Biochemist: The target is a putative alcohol dehydrogenase transcription factor myb/sant-like protein from Aphidini.

Target sequence: MSSSKKEWTIDETHKLISDYENNPCLWNPKDIKYKDKLARGEAVRQLAVSFNTSECEIQRKLYGLRNQHAGETRKEKITRTGQGADEMYKSKWIYFESLKFLSTEGNVGRKL

Starting minibinder: HSIQEEISAIIKKLYRIYDDLQDIVVVINDIVKILEKMAEESESSEEKEEIEKIISELDKILDSLYDIMNKIHEIILELKKLQ

Structural biologist: Every structure and outcome here comes from computational prediction, with nothing measured at the bench.

Biochemist: What does V26I+K71D do to the starting binder?

Structural biologist: Predicted binding is improved, so this variant becomes the parent, the design that further edits build on. In the binder's first helix, Val26 rests against target Tyr63, Gly64 and Asn67, and the larger isoleucine keeps the first two. Position 71, in the second helix, has no lasting target contact as either residue. Elsewhere, binder Tyr15 gains a hydrogen bond to the backbone of target Ile10, while binder His73 and Leu77 settle against target Tyr95 and Ile10, respectively. Neither edit can be credited alone.

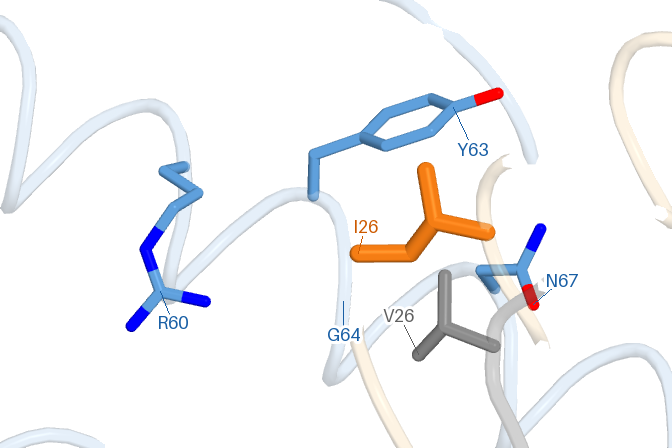
V26I is shown with the old side chain in gray, the new one in orange, and target Arg60, Tyr63, Gly64 and Asn67 in blue. These views use one predicted model apiece and draw its polar contacts as dashes; some don't hold up in repeat predictions, and the text doesn't count them.

Biochemist: How about I76L, in the second helix?

Structural biologist: It reduces predicted binding. Binder Ile76 has no stable partner on the target, and leucine only grazes target Ile10. Binder Tyr66 and Asp67 gain polar contacts, but those just acquired by Tyr15, His73 and Leu77 disappear. Moving the side chain's branch point may disturb the fit around that hydrophobic patch.

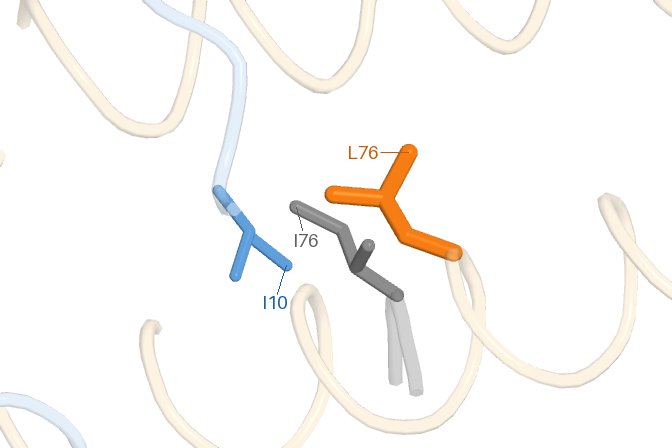
I76L is shown beside target Ile10.

Biochemist: And N70M, in the same helix?

Structural biologist: Predicted binding is reduced. Binder Asn70 lies against target Lys92; methionine keeps that contact and also reaches target Ile94. The contacts don't explain the loss, though a short polar side chain may suit this target loop better.

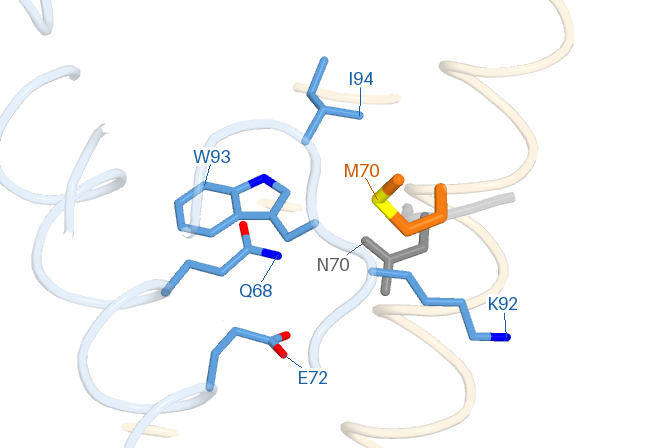
N70M appears with target Gln68, Glu72, Lys92, Trp93 and Ile94.

Biochemist: What happens one turn along, with H73Q?

Structural biologist: This variant has reduced predicted binding. The ring of binder His73 nestles among target Ile10, Ile94 and Tyr95, whereas glutamine retains only Ile94. A flat ring probably fills this hydrophobic site better than a flexible amide.

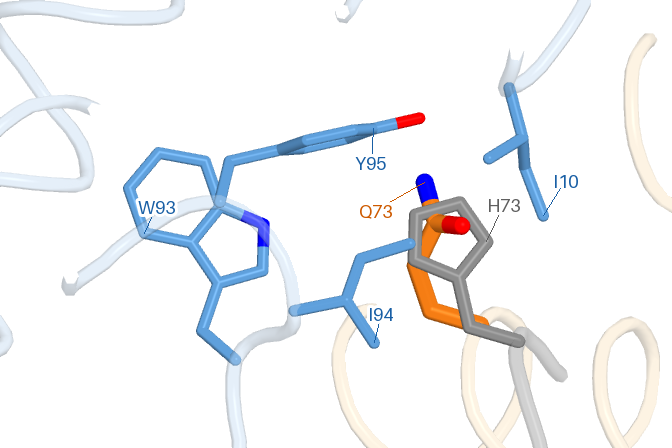
H73Q is drawn with target Ile10, Trp93, Ile94 and Tyr95.

Biochemist: D30Y+L77A changes a residue in each helix. How does it fare?

Structural biologist: The pair reduces predicted binding. Binder Asp30 hydrogen-bonds to target Tyr63, binder Leu77 leans on target Ile10, and neither replacement holds a contact. Binder Tyr15 also loses its bond to the target backbone, although Tyr66 and Asp67 gain polar contacts. Either edit, or both, could be responsible.

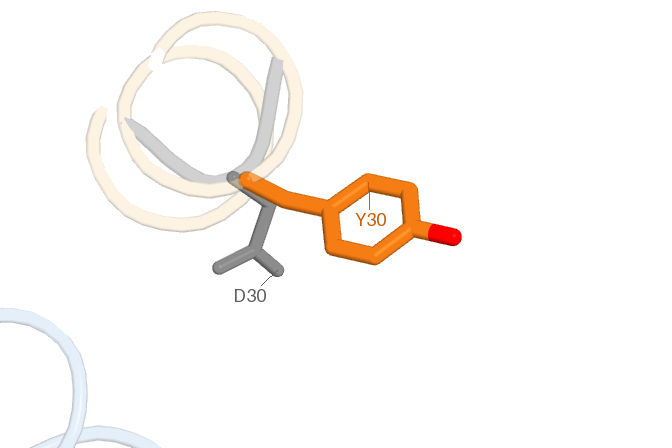
D30Y is shown with the old binder laid onto the new pose and no target residue near enough to draw.

Biochemist: What about D19S, in the first helix?

Structural biologist: Predicted binding is greatly improved, and D19S joins V26I+K71D in the parent. Binder Asp19 forms salt bridges with target Lys5 and Arg60, while serine simply hydrogen-bonds to Lys5. Those contacts alone don't account for the gain. Perhaps the carboxylate costs more to strip of water than its bridges repay, or it repels nearby binder Asp23.

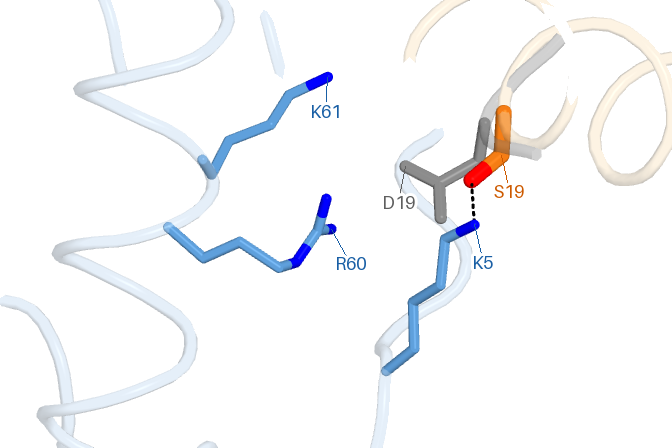
D19S is shown with target Lys5, Arg60 and Lys61.

Biochemist: How does K12Y compare with that parent?

Structural biologist: Its predicted binding is reduced. Both lysine and tyrosine at this first-helix position sit against target Glu7, and binder Gln22 gains a hydrogen bond to target Lys61. The likely cost is giving up a positive charge beside an acidic residue.

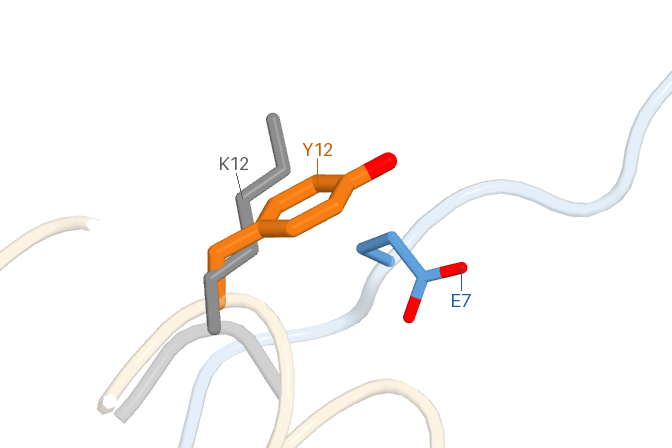
K12Y appears next to target Glu7.

Biochemist: And M69T, in the second helix?

Structural biologist: Predicted binding is sharply reduced. Binder Met69 only brushes target Gln68, and threonine has no persistent contact. Other contacts rearrange: some form, but binder Lys12, Tyr15 and Tyr18 lose interactions with target Glu7, Ile10 and Trp93, respectively. Methionine may support the binder's own helices, a job for which short, beta-branched threonine is less suited.

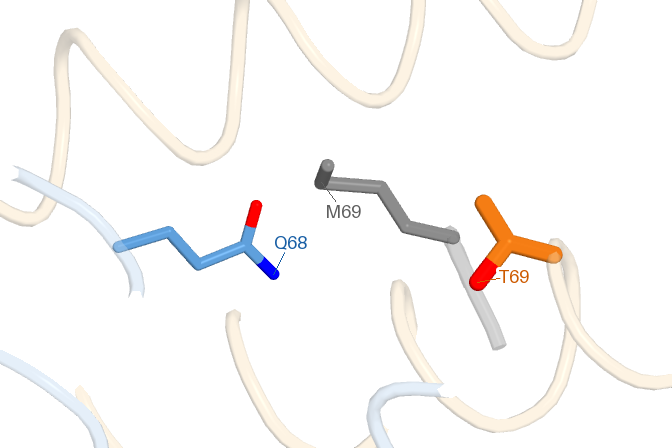
M69T is drawn with target Gln68.

Biochemist: What does I26R do?

Structural biologist: It greatly reduces predicted binding. In this parent, binder Ile26 covers Tyr63, Gly64 and Asn67 on a target helix. The variant cannot be placed reliably, so its contacts are unknown. Glycine leaves a shallow hollow that plausibly suits compact valine or isoleucine better than a long, charged arginine.

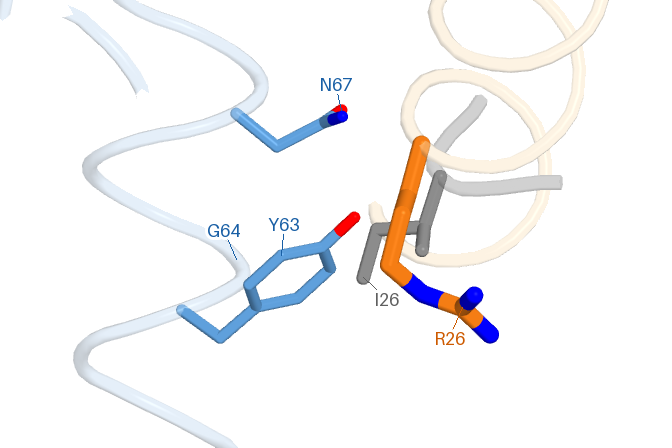
I26R is shown with target Tyr63, Gly64 and Asn67.

Biochemist: What comes of D59Y+M69S, both in the second helix?

Structural biologist: Predicted binding is much reduced. In the parent, binder Asp59 forms a salt bridge with target Arg74, and binder Met69 skims target Gln68. The variant's arrangement is too uncertain to read. Losing the charge pair and shortening the methionine are both plausible causes, and this variant cannot separate them.

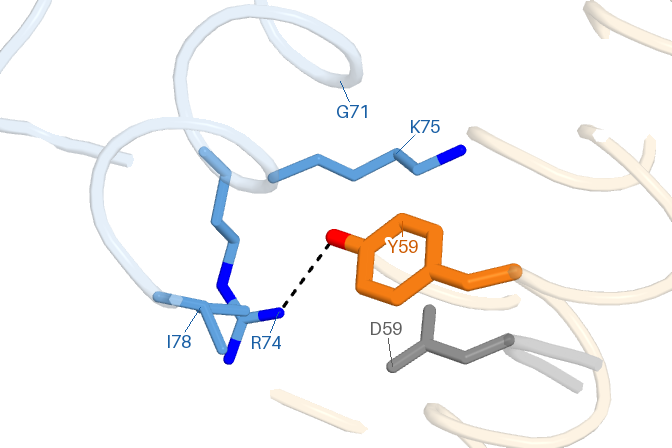
D59Y appears with target Gly71, Arg74, Lys75 and Ile78.

Biochemist: Returning to binder position 19, what about S19A?

Structural biologist: Predicted binding is essentially unchanged, and the parent keeps serine. The hydrogen bond to target Lys5 gives way to a faint touch from alanine. That suggests the hydroxyl matters little, and that D19S helps mainly by replacing aspartate with something small and neutral.

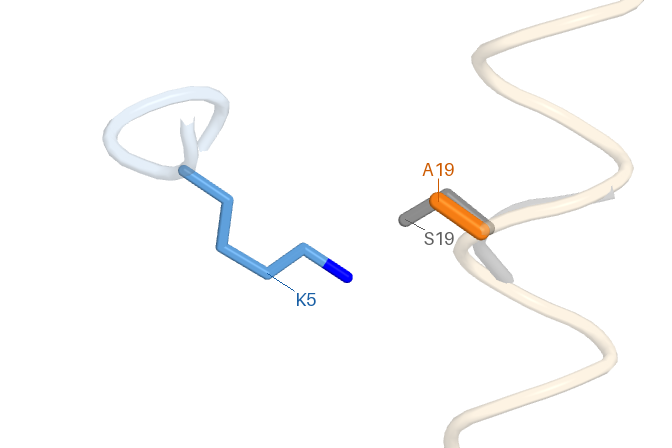
S19A is shown beside target Lys5.

Biochemist: How does N29F, in the first helix, turn out?

Structural biologist: Predicted binding is strongly reduced. Binder Asn29 both lies against target Asn67 and hydrogen-bonds to it, while the phenylalanine variant yields no trustworthy placement. The ring cannot replace the amide's hydrogen bonding and may be too bulky so close to the target helix.

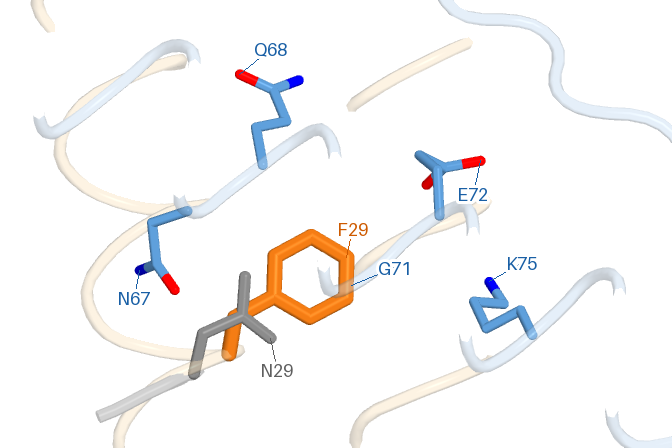
N29F is drawn with target Asn67, Gln68, Gly71, Glu72 and Lys75.

Biochemist: And Y15N, earlier in that helix?

Structural biologist: That edit reduces predicted binding. Binder Tyr15 lies across target Thr9 and Ile10 and hydrogen-bonds to the latter's backbone. Asparagine keeps only Thr9, and contacts shift elsewhere, with binder Tyr18 losing its bond to target Trp93. Tyrosine's reach and broad ring both seem useful here.

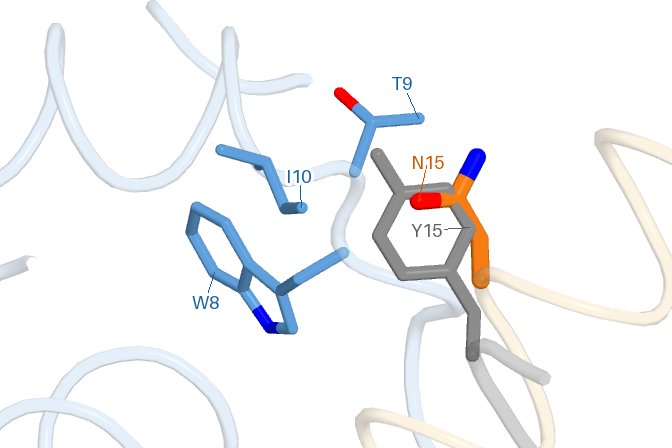
Y15N appears with target Trp8, Thr9 and Ile10.

Biochemist: What is the effect of E36N, late in the first helix?

Structural biologist: Predicted binding is reduced. Binder Glu36 makes a salt bridge with target Arg74, which the shorter, neutral asparagine scarcely reaches. Losing that attraction is a reasonable explanation, although contacts are also gained and lost across the interface.

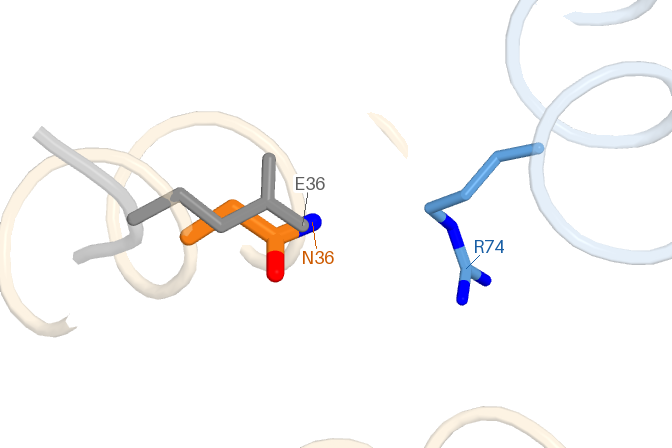
E36N is shown with target Arg74.

Biochemist: What does D59W do by itself?

Structural biologist: It leaves predicted binding greatly reduced. The edit removes the binder carboxylate that pairs with target Arg74, and no dependable model of the complex emerges. With binder Met69 intact, this shows that position 59 matters in its own right. The cause could be lost charge, added bulk or both.

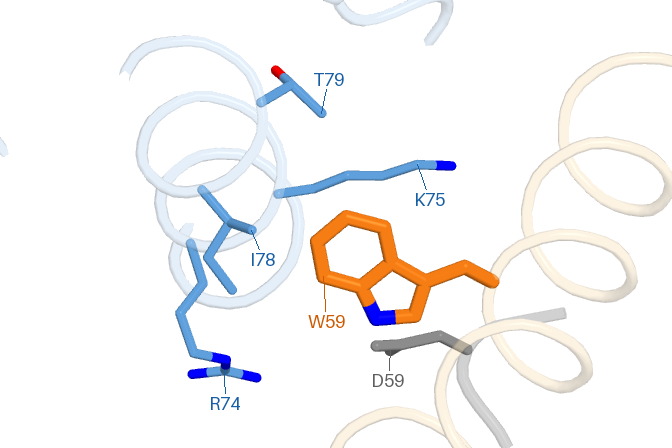
D59W is drawn with target Arg74, Lys75, Ile78 and Thr79.

Biochemist: How about V25T+N29A, a turn apart in the first helix?

Structural biologist: Together they reduce predicted binding. Binder Val25 lightly touches target Asn67, and binder Asn29 hydrogen-bonds to it. Both replacements engage target Gln68 instead, threonine through a hydrogen bond and alanine through packing. Binder Lys12, Tyr15 and Tyr18 lose interactions while others form. Giving up the amide pairing may matter, but neither edit is isolated.

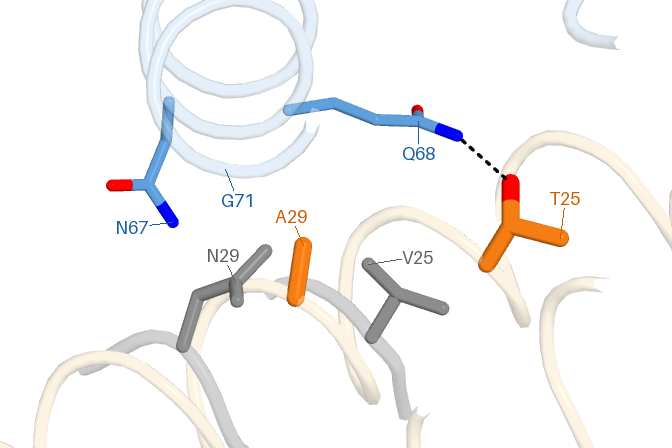
V25T+N29A appears with target Asn67, Gln68 and Gly71.

Biochemist: And Y18F+D23A, in the same helix?

Structural biologist: Predicted binding is reduced by a wide margin. Without its hydroxyl, binder residue 18 trades a hydrogen bond to target Trp93 for packing against target Ile10, Ile94 and Tyr95. Binder Asp23 bridges to target Lys5 and Arg60, whereas alanine holds no contact. The new packing apparently fails to make up for the lost polar interactions, though each edit's share is unknown.

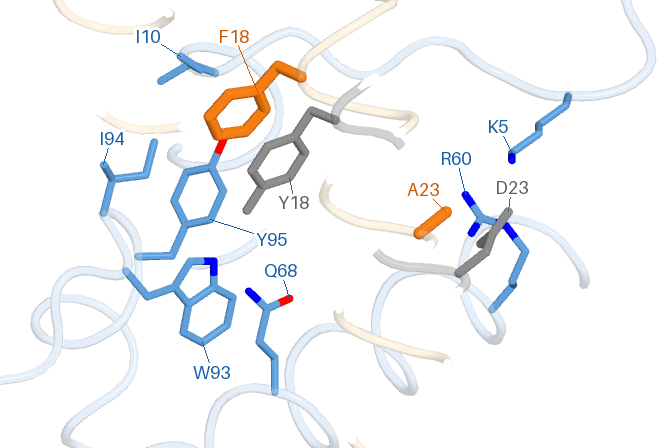
Y18F+D23A is shown with target Lys5, Ile10, Arg60, Gln68, Trp93, Ile94 and Tyr95.

Biochemist: What happens with Q22E, also in the first helix?

Structural biologist: Predicted binding is improved, and the edit is carried forward. Binder Gln22 hydrogen-bonds to target Gln68; glutamate, similar in size but charged, forms a salt bridge with target Lys61 instead. That pairing plausibly drives the gain, but other contacts move too. For example, binder Asp63 gains a bridge to target Lys92, while binder Glu36 loses its bridge to target Arg74 and binder Tyr18 its bond to target Trp93.

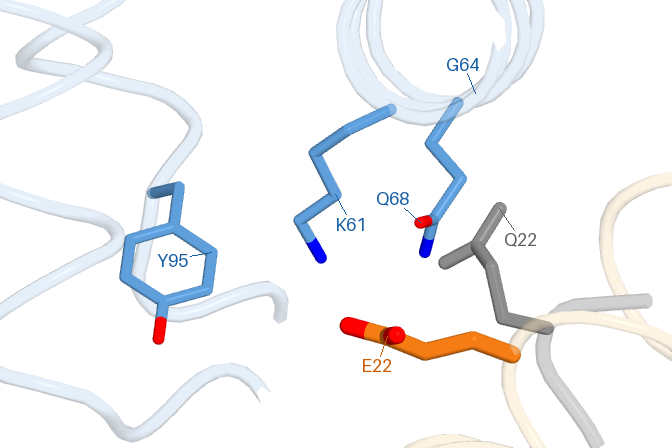
Q22E is drawn with target Lys61, Gly64, Gln68 and Tyr95.

Biochemist: Which design is best overall?

Structural biologist: The one carrying D19S+Q22E+V26I+K71D. Its predicted binding is greatly improved over the start, and its interface is modelled with confidence.

Its sequence is: HSIQEEISAIIKKLYRIYSDLEDIVIVINDIVKILEKMAEESESSEEKEEIEKIISELDKILDSLYDIMNDIHEIILELKKLQ

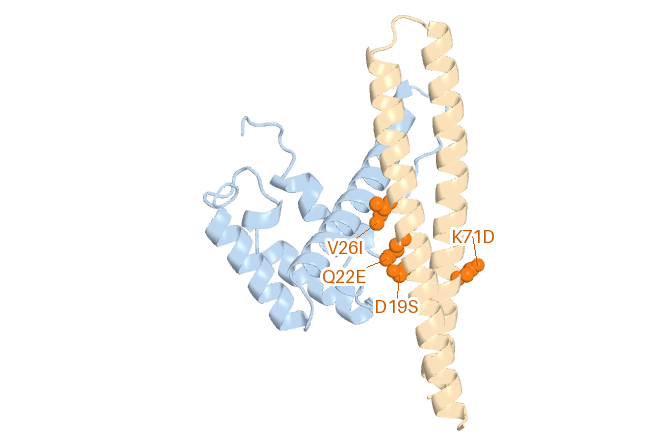
The whole final complex shows the target in pale blue and the binder in pale orange, with side chains that differ from the start as orange spheres.

Biochemist: So what does this target want from a binder?

Structural biologist: The predictions favor acidic side chains at particular places along two helices: binder Glu22 facing target Lys61, binder Asp59 facing target Arg74, and probably binder Asp23 facing target Lys5. Glutamate also beats asparagine at binder position 36. Yet position 19 does best small and neutral, despite the basic target residues around it.

They also favor rings at binder Tyr15 and His73, beside target Ile10, and a compact hydrophobic residue at binder position 26, over target Gly64. Binder Asn29 and Asn70 supply hydrogen bonds to target Asn67 and the backbone of target Lys92, respectively. Binder Lys12 is worth keeping near target Glu7, and so are binder Met69 and Ile76, despite little direct contact. The case for binder Tyr18, Asp30 and Leu77 rests only on paired edits.

The clearest things to avoid in the binder, by these predictions, are aspartate at 19, arginine at 26, bulky aromatics at 29 or 59, and threonine in place of Met69.